A nanobody against a bacterial DUF6917 domain-containing protein

The surface that the nanobody covered on its target, a bacterial DUF6917 domain-containing protein, combined a short stretch of helix with strand and loop residues. Long charged side chains lay there among leucines, glycines and a tryptophan. All structures and binding effects described here were predicted, and none was measured.

The target sequence was: MSEPYERLNRSPFYLKRSPKGRLVAVLDLKVMDRGLKLILPRSRAVKASEIHEIIVTQEDASPGQTVNNAVYVGFWEVLQGGILEVGDELWIDGKRVGVLLGFDETHFPNHINMVFRGEPLTGRERGLPLEAEVVFRGEEWSDE

The starting nanobody was: EVQLVESGGGLVQAGGSLRLSCVASGITIGDRFMAWYRQPPGNERDWVATINKDKPTYADSVKGRFTVSRDNAKNTLYLQMNSLEPEDTATYYCWDNNDNIWGQGTLVTVSS

Computed backbone of the complex, before any changes:
């Protein structure tokens, strides 16, 4: 354990704003031996105008682990910045896509690979249109 | 309380046709993202077809032979299977993306 957030057994975010954006590319690729290495940080700030890649898998993986079965959904442009955290739920075009597992930085600084647990269907197989709304739903903090 | 129930499976000769039905209860299927999957004996589930609003998408192995559709008045998703091959033998499942609900499956056996 080296980062303060990595030492917590729970999310440090009492409240946060999830980002939103739009789909700017629809992908049609599946790779069985990709080797995506999820970085240790459980959260990432994203700013407006950033463009990042959405990848889904059915593998169980946590930050620090590797994902091999990668199914490519698309690229999204951030229109309103915010905080992404492992466990956030991704919705595209009003449809649930998956739950954030972590981030792979293979293509940094060009873009980040955002990896989600979800059904292994590509952006084409999902019938997703360009400009589709991209939103995230985080867990609400509970005092109960 | 939410259920998807598949029916219409059975034994069919190669080259034949079947129409599978998936009746939903406890939800309205509307324009939901839904799919058909199949699980061949001894294998993992494979994706067959997706319907997103009124846009269908098909696996290469079934394109041109299978047609997915839905009837919102009957709250039912359909899979029309034509020109069936022995390799199409599988248990077919209906899936709803929003609530991650699977049906119990209906067995299709295609004899050569």
């Amino acid at each position: 354990m080296s980062e303060p957030y990595e030492r917590l057994n729970r999310s440090p975010f009492y409240l946060k704003r999830s980002p939103k954006g739009r789909l700017v590319a629809v992908l049609d690729l599946k790779v069985m031996d990709r080797g995506l290495k999820l970085i240790l940080p459980r959260s990432r700030a994203v700013k407006a105008s950033e463009i990042h890649e959405i990848i889904v898998t059915q593998e169980d993986a946590s930050p620090g682990q590797t994902v091999n079965n990668a199914v490519y959904v698309g690229f999204w442009e951030v229109l309103q910045g915010g905080i992404l955290e492992v466990g956030d739920e991704l919705w595209i075009d009003g449809k649930r896509v998956g739950v954030l597992l972590g981030f792979d930085e293979t293509h940094f600084p060009n873009h980040i690979n955002m990896v989600f647990r979800g059904e292994p269907l590509t952006g084409r197989e999902r019938g997703l249109p360009l400009e589709a709304e991209v939103v995230f739903r985080g867990e609400e903090w509970s005092d109960e | 309380e939410v259920q998807l129930v598949e029916s219409g499976g059975g034994l069919v000769q190669a080259g034949g046709s079947l129409r599978l039905s998936c009746v939903a209860s406890g939800i309205t299927i509307g324009d939901r993202f839904m799919a058909w999957y199949r699980q061949p004996p001894g294998n993992e589930r494979d994706w067959v077809a997706t319907i997103n609003k009124d846009k269908p998408t098909y696996a290469d192995s079934v394109k041109g032979r299978f047609t997915v559709s839905r009837d919102n008045a009957k709250n039912t998703l359909y899979l029309q299977m034509n020109s069936l091959e022995p390799e199409d033998t599988a248990t077919y499942y209906c899936w709803d993306n929003n609530d991650n609900i699977w049906g119990q499956g209906t067995l299709v056996t295609v004899s050569s």

Numbering ran sequentially along each chain, without an antibody scheme. At the outset, the nanobody's CDR2 loop lay against the target helix, Arg124 to Arg126, while CDR3 reached target Arg96 and Glu119. Framework Tyr37 hydrogen-bonded to that glutamate, and framework Trp47 rested on target Leu121 and Glu125. Every mutation was made in the best nanobody so far, called the incumbent.

The first design changed proline 56 to isoleucine and threonine 57 to valine, both in CDR2. The proline had no lasting target contact, while the threonine lay against target Arg124 and Glu125. The variant was predicted to bind more tightly than the starting nanobody and became the incumbent. Val57 kept both neighbours, Ile56 found no steady partner, and binder Asn52 lost a hydrogen bond to the backbone of target Gly127. These contacts did not explain the gain.

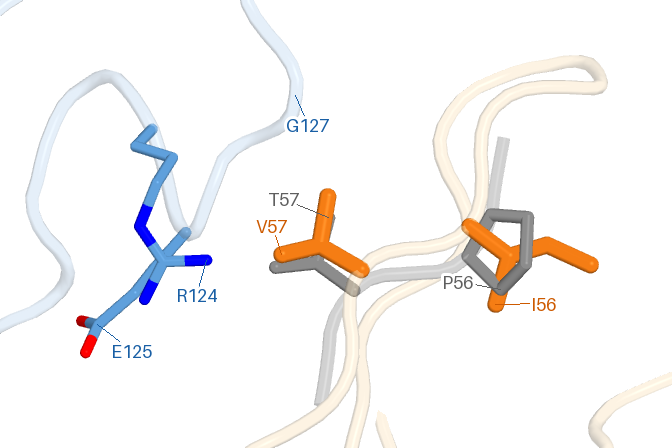
Threonine 57 to valine and proline 56 to isoleucine, with old side chains in gray, new ones in orange, and target Arg124, Glu125 and Gly127 in blue. Dashes in these pictures mark polar contacts in a single prediction; only those that persist from model to model count as bonds in the text.

The second design changed lysine 55 to arginine and valine 57 to asparagine. The lysine had touched target Gly127, and the valine target Arg124 and Glu125. In simulations of the complex, this variant was predicted to bind more favorably than the incumbent and replaced it. Arg55 formed a salt bridge with target Asp93, hydrogen-bonded to the Gly127 backbone and lay over Gly127 and Pro129. Asn57 hydrogen-bonded to both backbone and side chain of target Arg124, while binder Asn98 gained contacts with target Trp91 and Arg96. The richer polar network probably helped, although neither mutation could be credited alone.

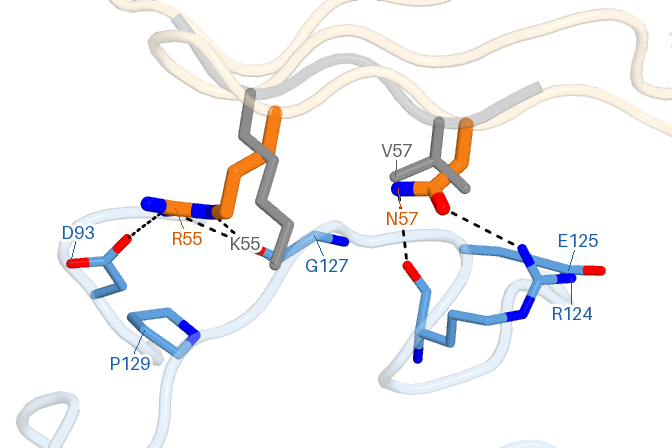
Valine 57 to asparagine and lysine 55 to arginine, with target Asp93, Arg124, Gly127 and Pro129.

The third design changed phenylalanine 33 to aspartate in CDR1, where the ring had rested against target Lys95, Leu121 and Arg126. Introduced into the incumbent, the mutation produced a large loss in predicted binding. No reliable bound arrangement emerged. Despite their positive charges, the lysine and arginine probably offered this position their hydrocarbon stems, a poor setting for a carboxylate.

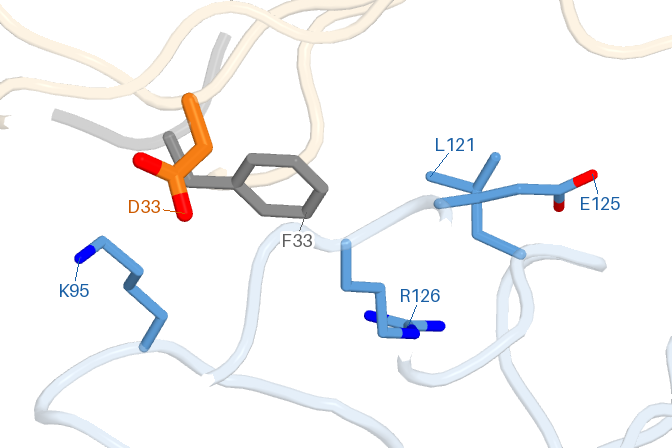
Phenylalanine 33 to aspartate, with target Lys95, Leu121 and Arg126.

The fourth design combined phenylalanine 33 to valine with asparagine 97 to aspartate. The ring had covered the same three target residues, and the asparagine, in CDR3, had hydrogen-bonded to the backbone of target Arg96. The model suggested that the pair left affinity far lower than before. The nanobody could not be placed with confidence. Valine may have been too short, or aspartate may have failed because its side chain cannot donate a hydrogen bond.

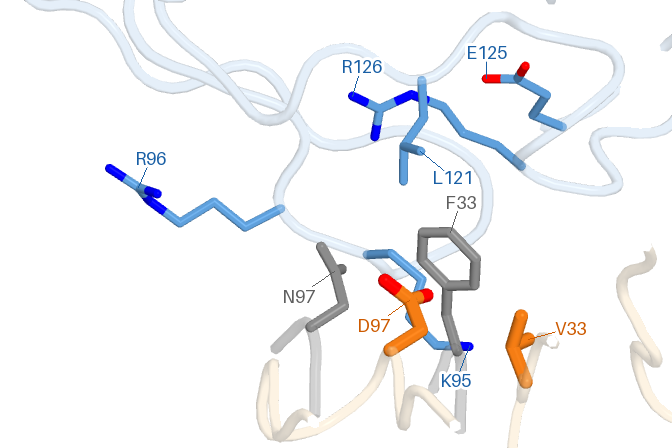
Phenylalanine 33 to valine and asparagine 97 to aspartate, with target Lys95, Arg96, Leu121 and Arg126.

The fifth design changed asparagine 98 to leucine and asparagine 100 to arginine in CDR3. Asn98 had leaned on target Trp91 and hydrogen-bonded to the backbone of target Arg96, a residue that Asn100 only grazed. The computed complex was far weaker than the incumbent's, and its geometry was uncertain. Losing an amide or bringing a positive charge near target Arg96 could each have been responsible.

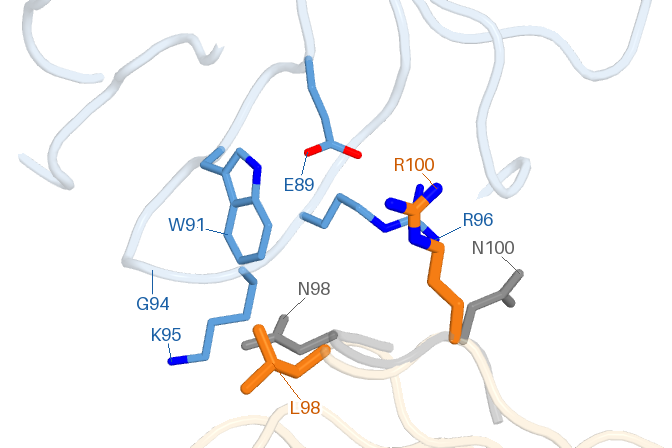
Asparagine 100 to arginine and asparagine 98 to leucine, overlaid on the incumbent's pose, with target Trp91 and Arg96.

The sixth design changed asparagine 52 to arginine. This CDR2 asparagine had linked target Lys95 and the backbone of target Arg126 through hydrogen bonds. Simulations predicted that the variant would bind far less favorably than the incumbent. No dependable pose was found, but a long cation plausibly fitted badly where a small neutral amide had sat beside a lysine.

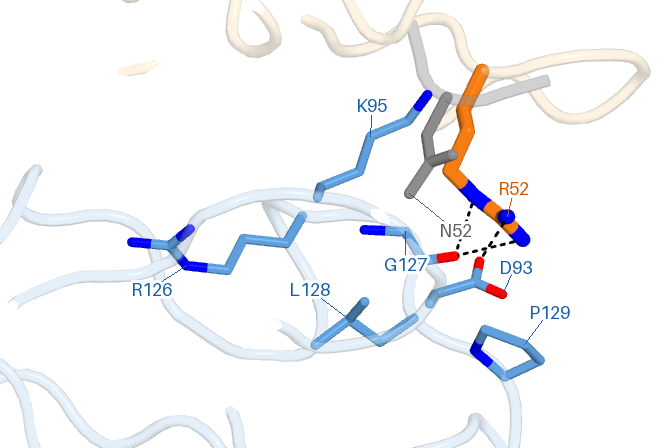
Asparagine 52 to arginine, with target Lys95, Arg126 and Gly127.

The seventh design changed asparagine 57 to glycine, at the position that hydrogen-bonded to target Arg124 and touched Glu125. This mutation produced a large loss in computed binding and left the nanobody's placement unresolved. Glycine removed the amide and may also have loosened CDR2.

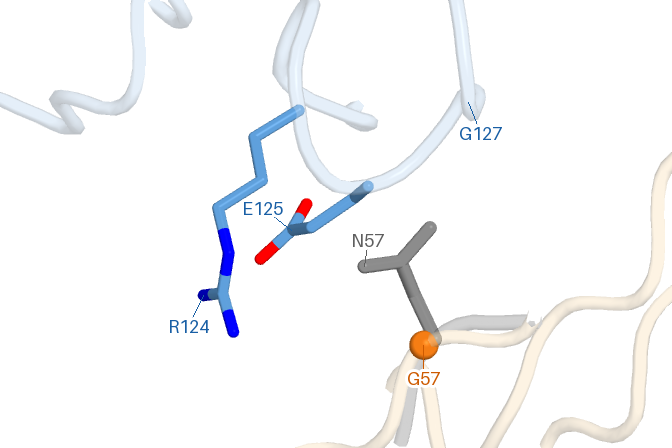
Asparagine 57 to glycine, with target Arg124, Glu125 and Gly127.

The eighth design paired asparagine 57 to threonine with asparagine 100 to glutamine. The former asparagine had held target Arg124, and the latter had brushed target Arg96. The model put affinity far below the incumbent's. Thr57 kept the hydrogen bond to the Arg124 backbone but not to its side chain, and Gln100 stayed peripheral. Binder Asn52 also lost its bond to target Lys95, while binder Arg55 and Asn98 ceased to rest on target Gly127 and Trp91, respectively. Threonine may have seated the loop differently, though its effect was not isolated.

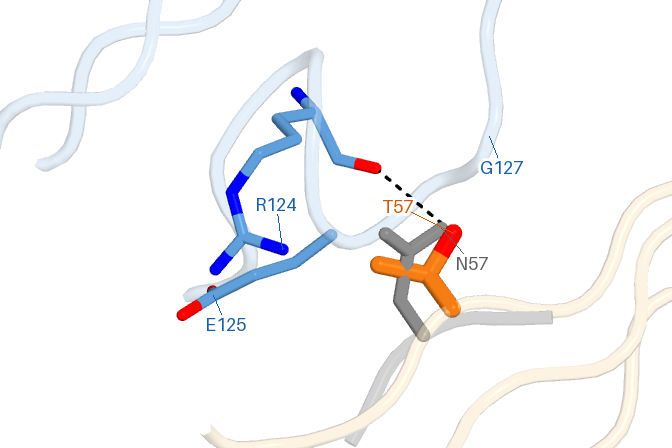
Asparagine 57 to threonine, with target Arg124, Glu125 and Gly127.

The ninth design changed phenylalanine 33 to glutamine and asparagine 97 to aspartate. The ring had met target Lys95, Leu121 and Arg126, and the amide the backbone of target Arg96. The complex was predicted to hold far less tightly than the incumbent's. It had no trustworthy structure, so a polar replacement for the ring and a lost donor at 97 both remained possible causes.

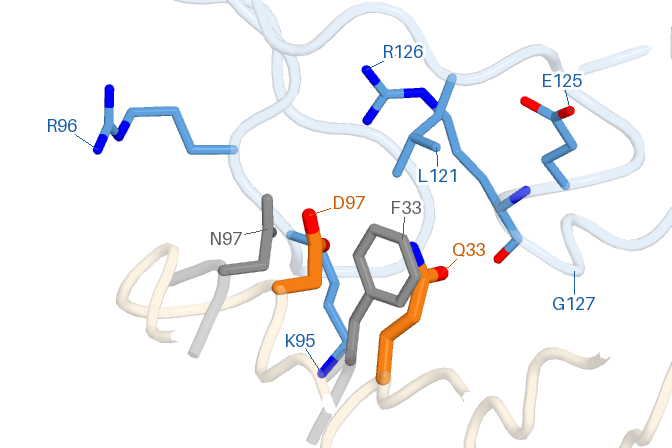
Phenylalanine 33 to glutamine and asparagine 97 to aspartate, with target Lys95, Arg96, Leu121 and Arg126.

The tenth design changed phenylalanine 33 to glutamate, again beside target Lys95, Leu121 and Arg126. In simulations, the variant's predicted binding was far less favorable than the incumbent's, and it had no well-defined pose. A longer acid thus fared poorly too, suggesting that nonpolar contact mattered more here than opposite charge.

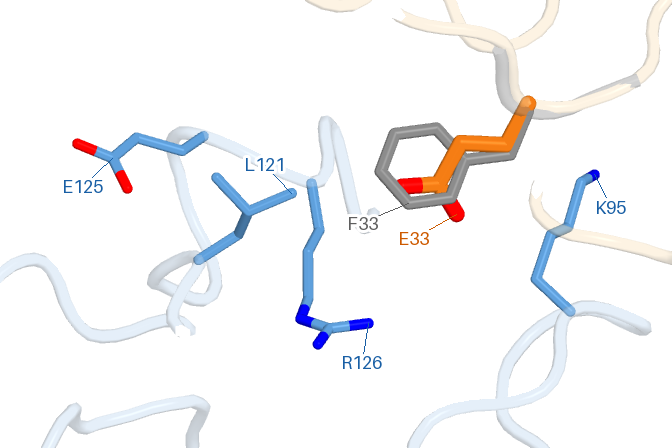
Phenylalanine 33 to glutamate, overlaid on the incumbent's pose, with target Lys95, Leu121 and Arg126.

The eleventh design changed asparagine 57 to lysine and asparagine 98 to glutamine. These residues had hydrogen-bonded to target Arg124 and Arg96, respectively. Together the mutations produced a large loss in predicted binding, with no contacts that could be reliably assigned. Lysine may have repelled Arg124, and glutamine may have carried its amide past the target backbone.

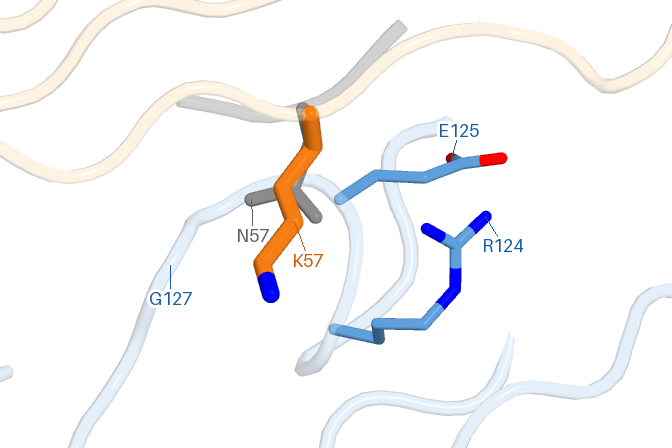
Asparagine 57 to lysine, with target Arg124, Glu125 and Gly127.

The twelfth design changed aspartate 31 to tryptophan, at a CDR1 position that only skimmed target Lys95. The model suggested that this left affinity lower than before. Tryptophan made the same glancing contact, so its bulk added no packing. The contacts did not explain the loss, although removing a negative charge near the lysine may have contributed.

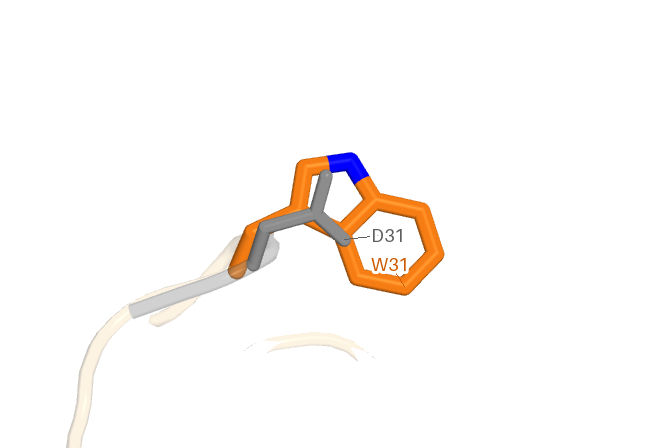
Aspartate 31 to tryptophan, with no target residue near enough to be drawn.

The thirteenth design combined asparagine 57 to glycine with asparagine 98 to aspartate. Asn57 had engaged target Arg124 and Glu125, and Asn98 target Trp91 and Arg96. The modelled complex was far weaker than the incumbent's. Gly57 made no persistent contact, Asp98 merely grazed target Lys95, and binder Asn52 lost its bond to that lysine. The likely cause was a loosened grip on both helix and strand.

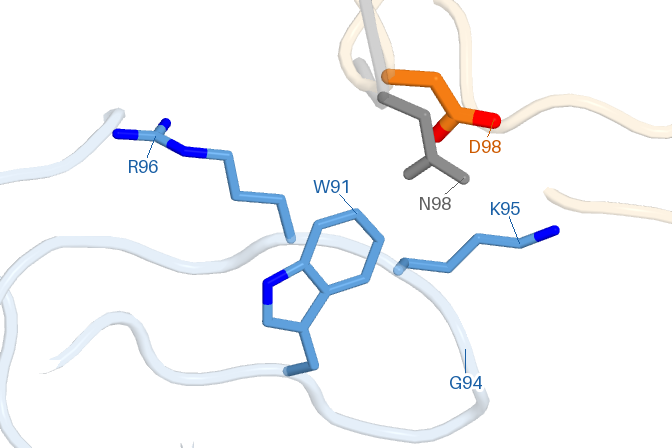
Asparagine 98 to aspartate, with target Trp91, Lys95 and Arg96.

The fourteenth design changed phenylalanine 33 to leucine, replacing the ring that lay against target Lys95, Leu121 and Arg126. In simulations, the variant was predicted to bind more favorably than the incumbent and took its place. Leu33 kept Lys95 and Arg126 but gave up Leu121, while binder Asn52 and Asn57 settled against target Gly127 and Arg124, respectively. A smaller, still nonpolar side chain may have let CDR2 approach more closely.

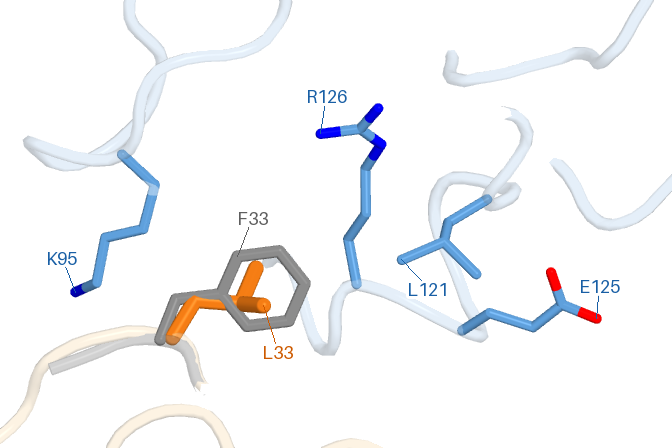
Phenylalanine 33 to leucine, with target Lys95, Leu121 and Arg126.

The fifteenth design changed leucine 33 to methionine and asparagine 57 to aspartate. The leucine had touched target Lys95 and Arg126, and the asparagine target Arg124 and Glu125. Introduced into the incumbent, the pair produced a large loss in predicted binding. Met33 retained leucine's partners. Asp57 formed a salt bridge with Arg124 but lacked the backbone hydrogen bond and the Glu125 contact, and binder Asn52 no longer lay against target Gly127. This pointed toward the missing amide, without excluding a cost from methionine.

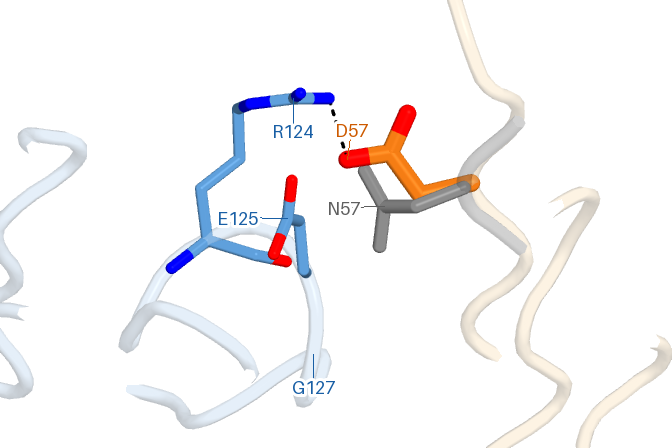
Asparagine 57 to aspartate, with target Arg124, Glu125 and Gly127.

The fourteenth design was the best overall. It carried Leu33, Arg55, Ile56 and Asn57, had a confidently modelled interface, and was predicted to bind far better than the starting nanobody.

Its sequence was: EVQLVESGGGLVQAGGSLRLSCVASGITIGDRLMAWYRQPPGNERDWVATINKDRINYADSVKGRFTVSRDNAKNTLYLQMNSLEPEDTATYYCWDNNDNIWGQGTLVTVSS

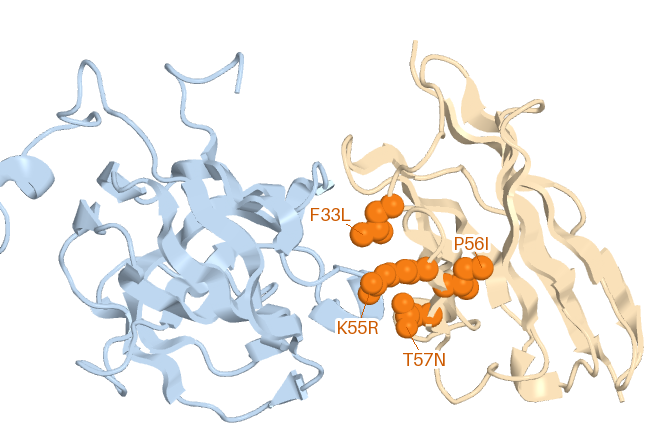
The whole final complex, with the target in pale blue, the nanobody in pale orange, and side chains differing from the start as orange spheres.

For this target, the predictions favored a nonpolar side chain at binder position 33, best of all leucine, against target Lys95 and Arg126. Around it they favored short neutral amides that hydrogen-bonded to the target backbone: Asn52 and Asn57 along the helix, and Asn97 and Asn98 at target Arg96, although the latter two were only varied alongside other mutations. Binder Arg55 covered target Gly127 and Pro129, but its salt bridge was absent from the final model. Binder Tyr37, Trp47 and Trp95, never varied, supplied aromatic contact across target Glu119, Leu121 and Glu125. The predictions disfavored acids at 33, arginine at 52, tryptophan at 31 and every design that gave up Asn57. On this highly charged surface, they appeared to reward close fit and backbone hydrogen bonds more than simple charge matching.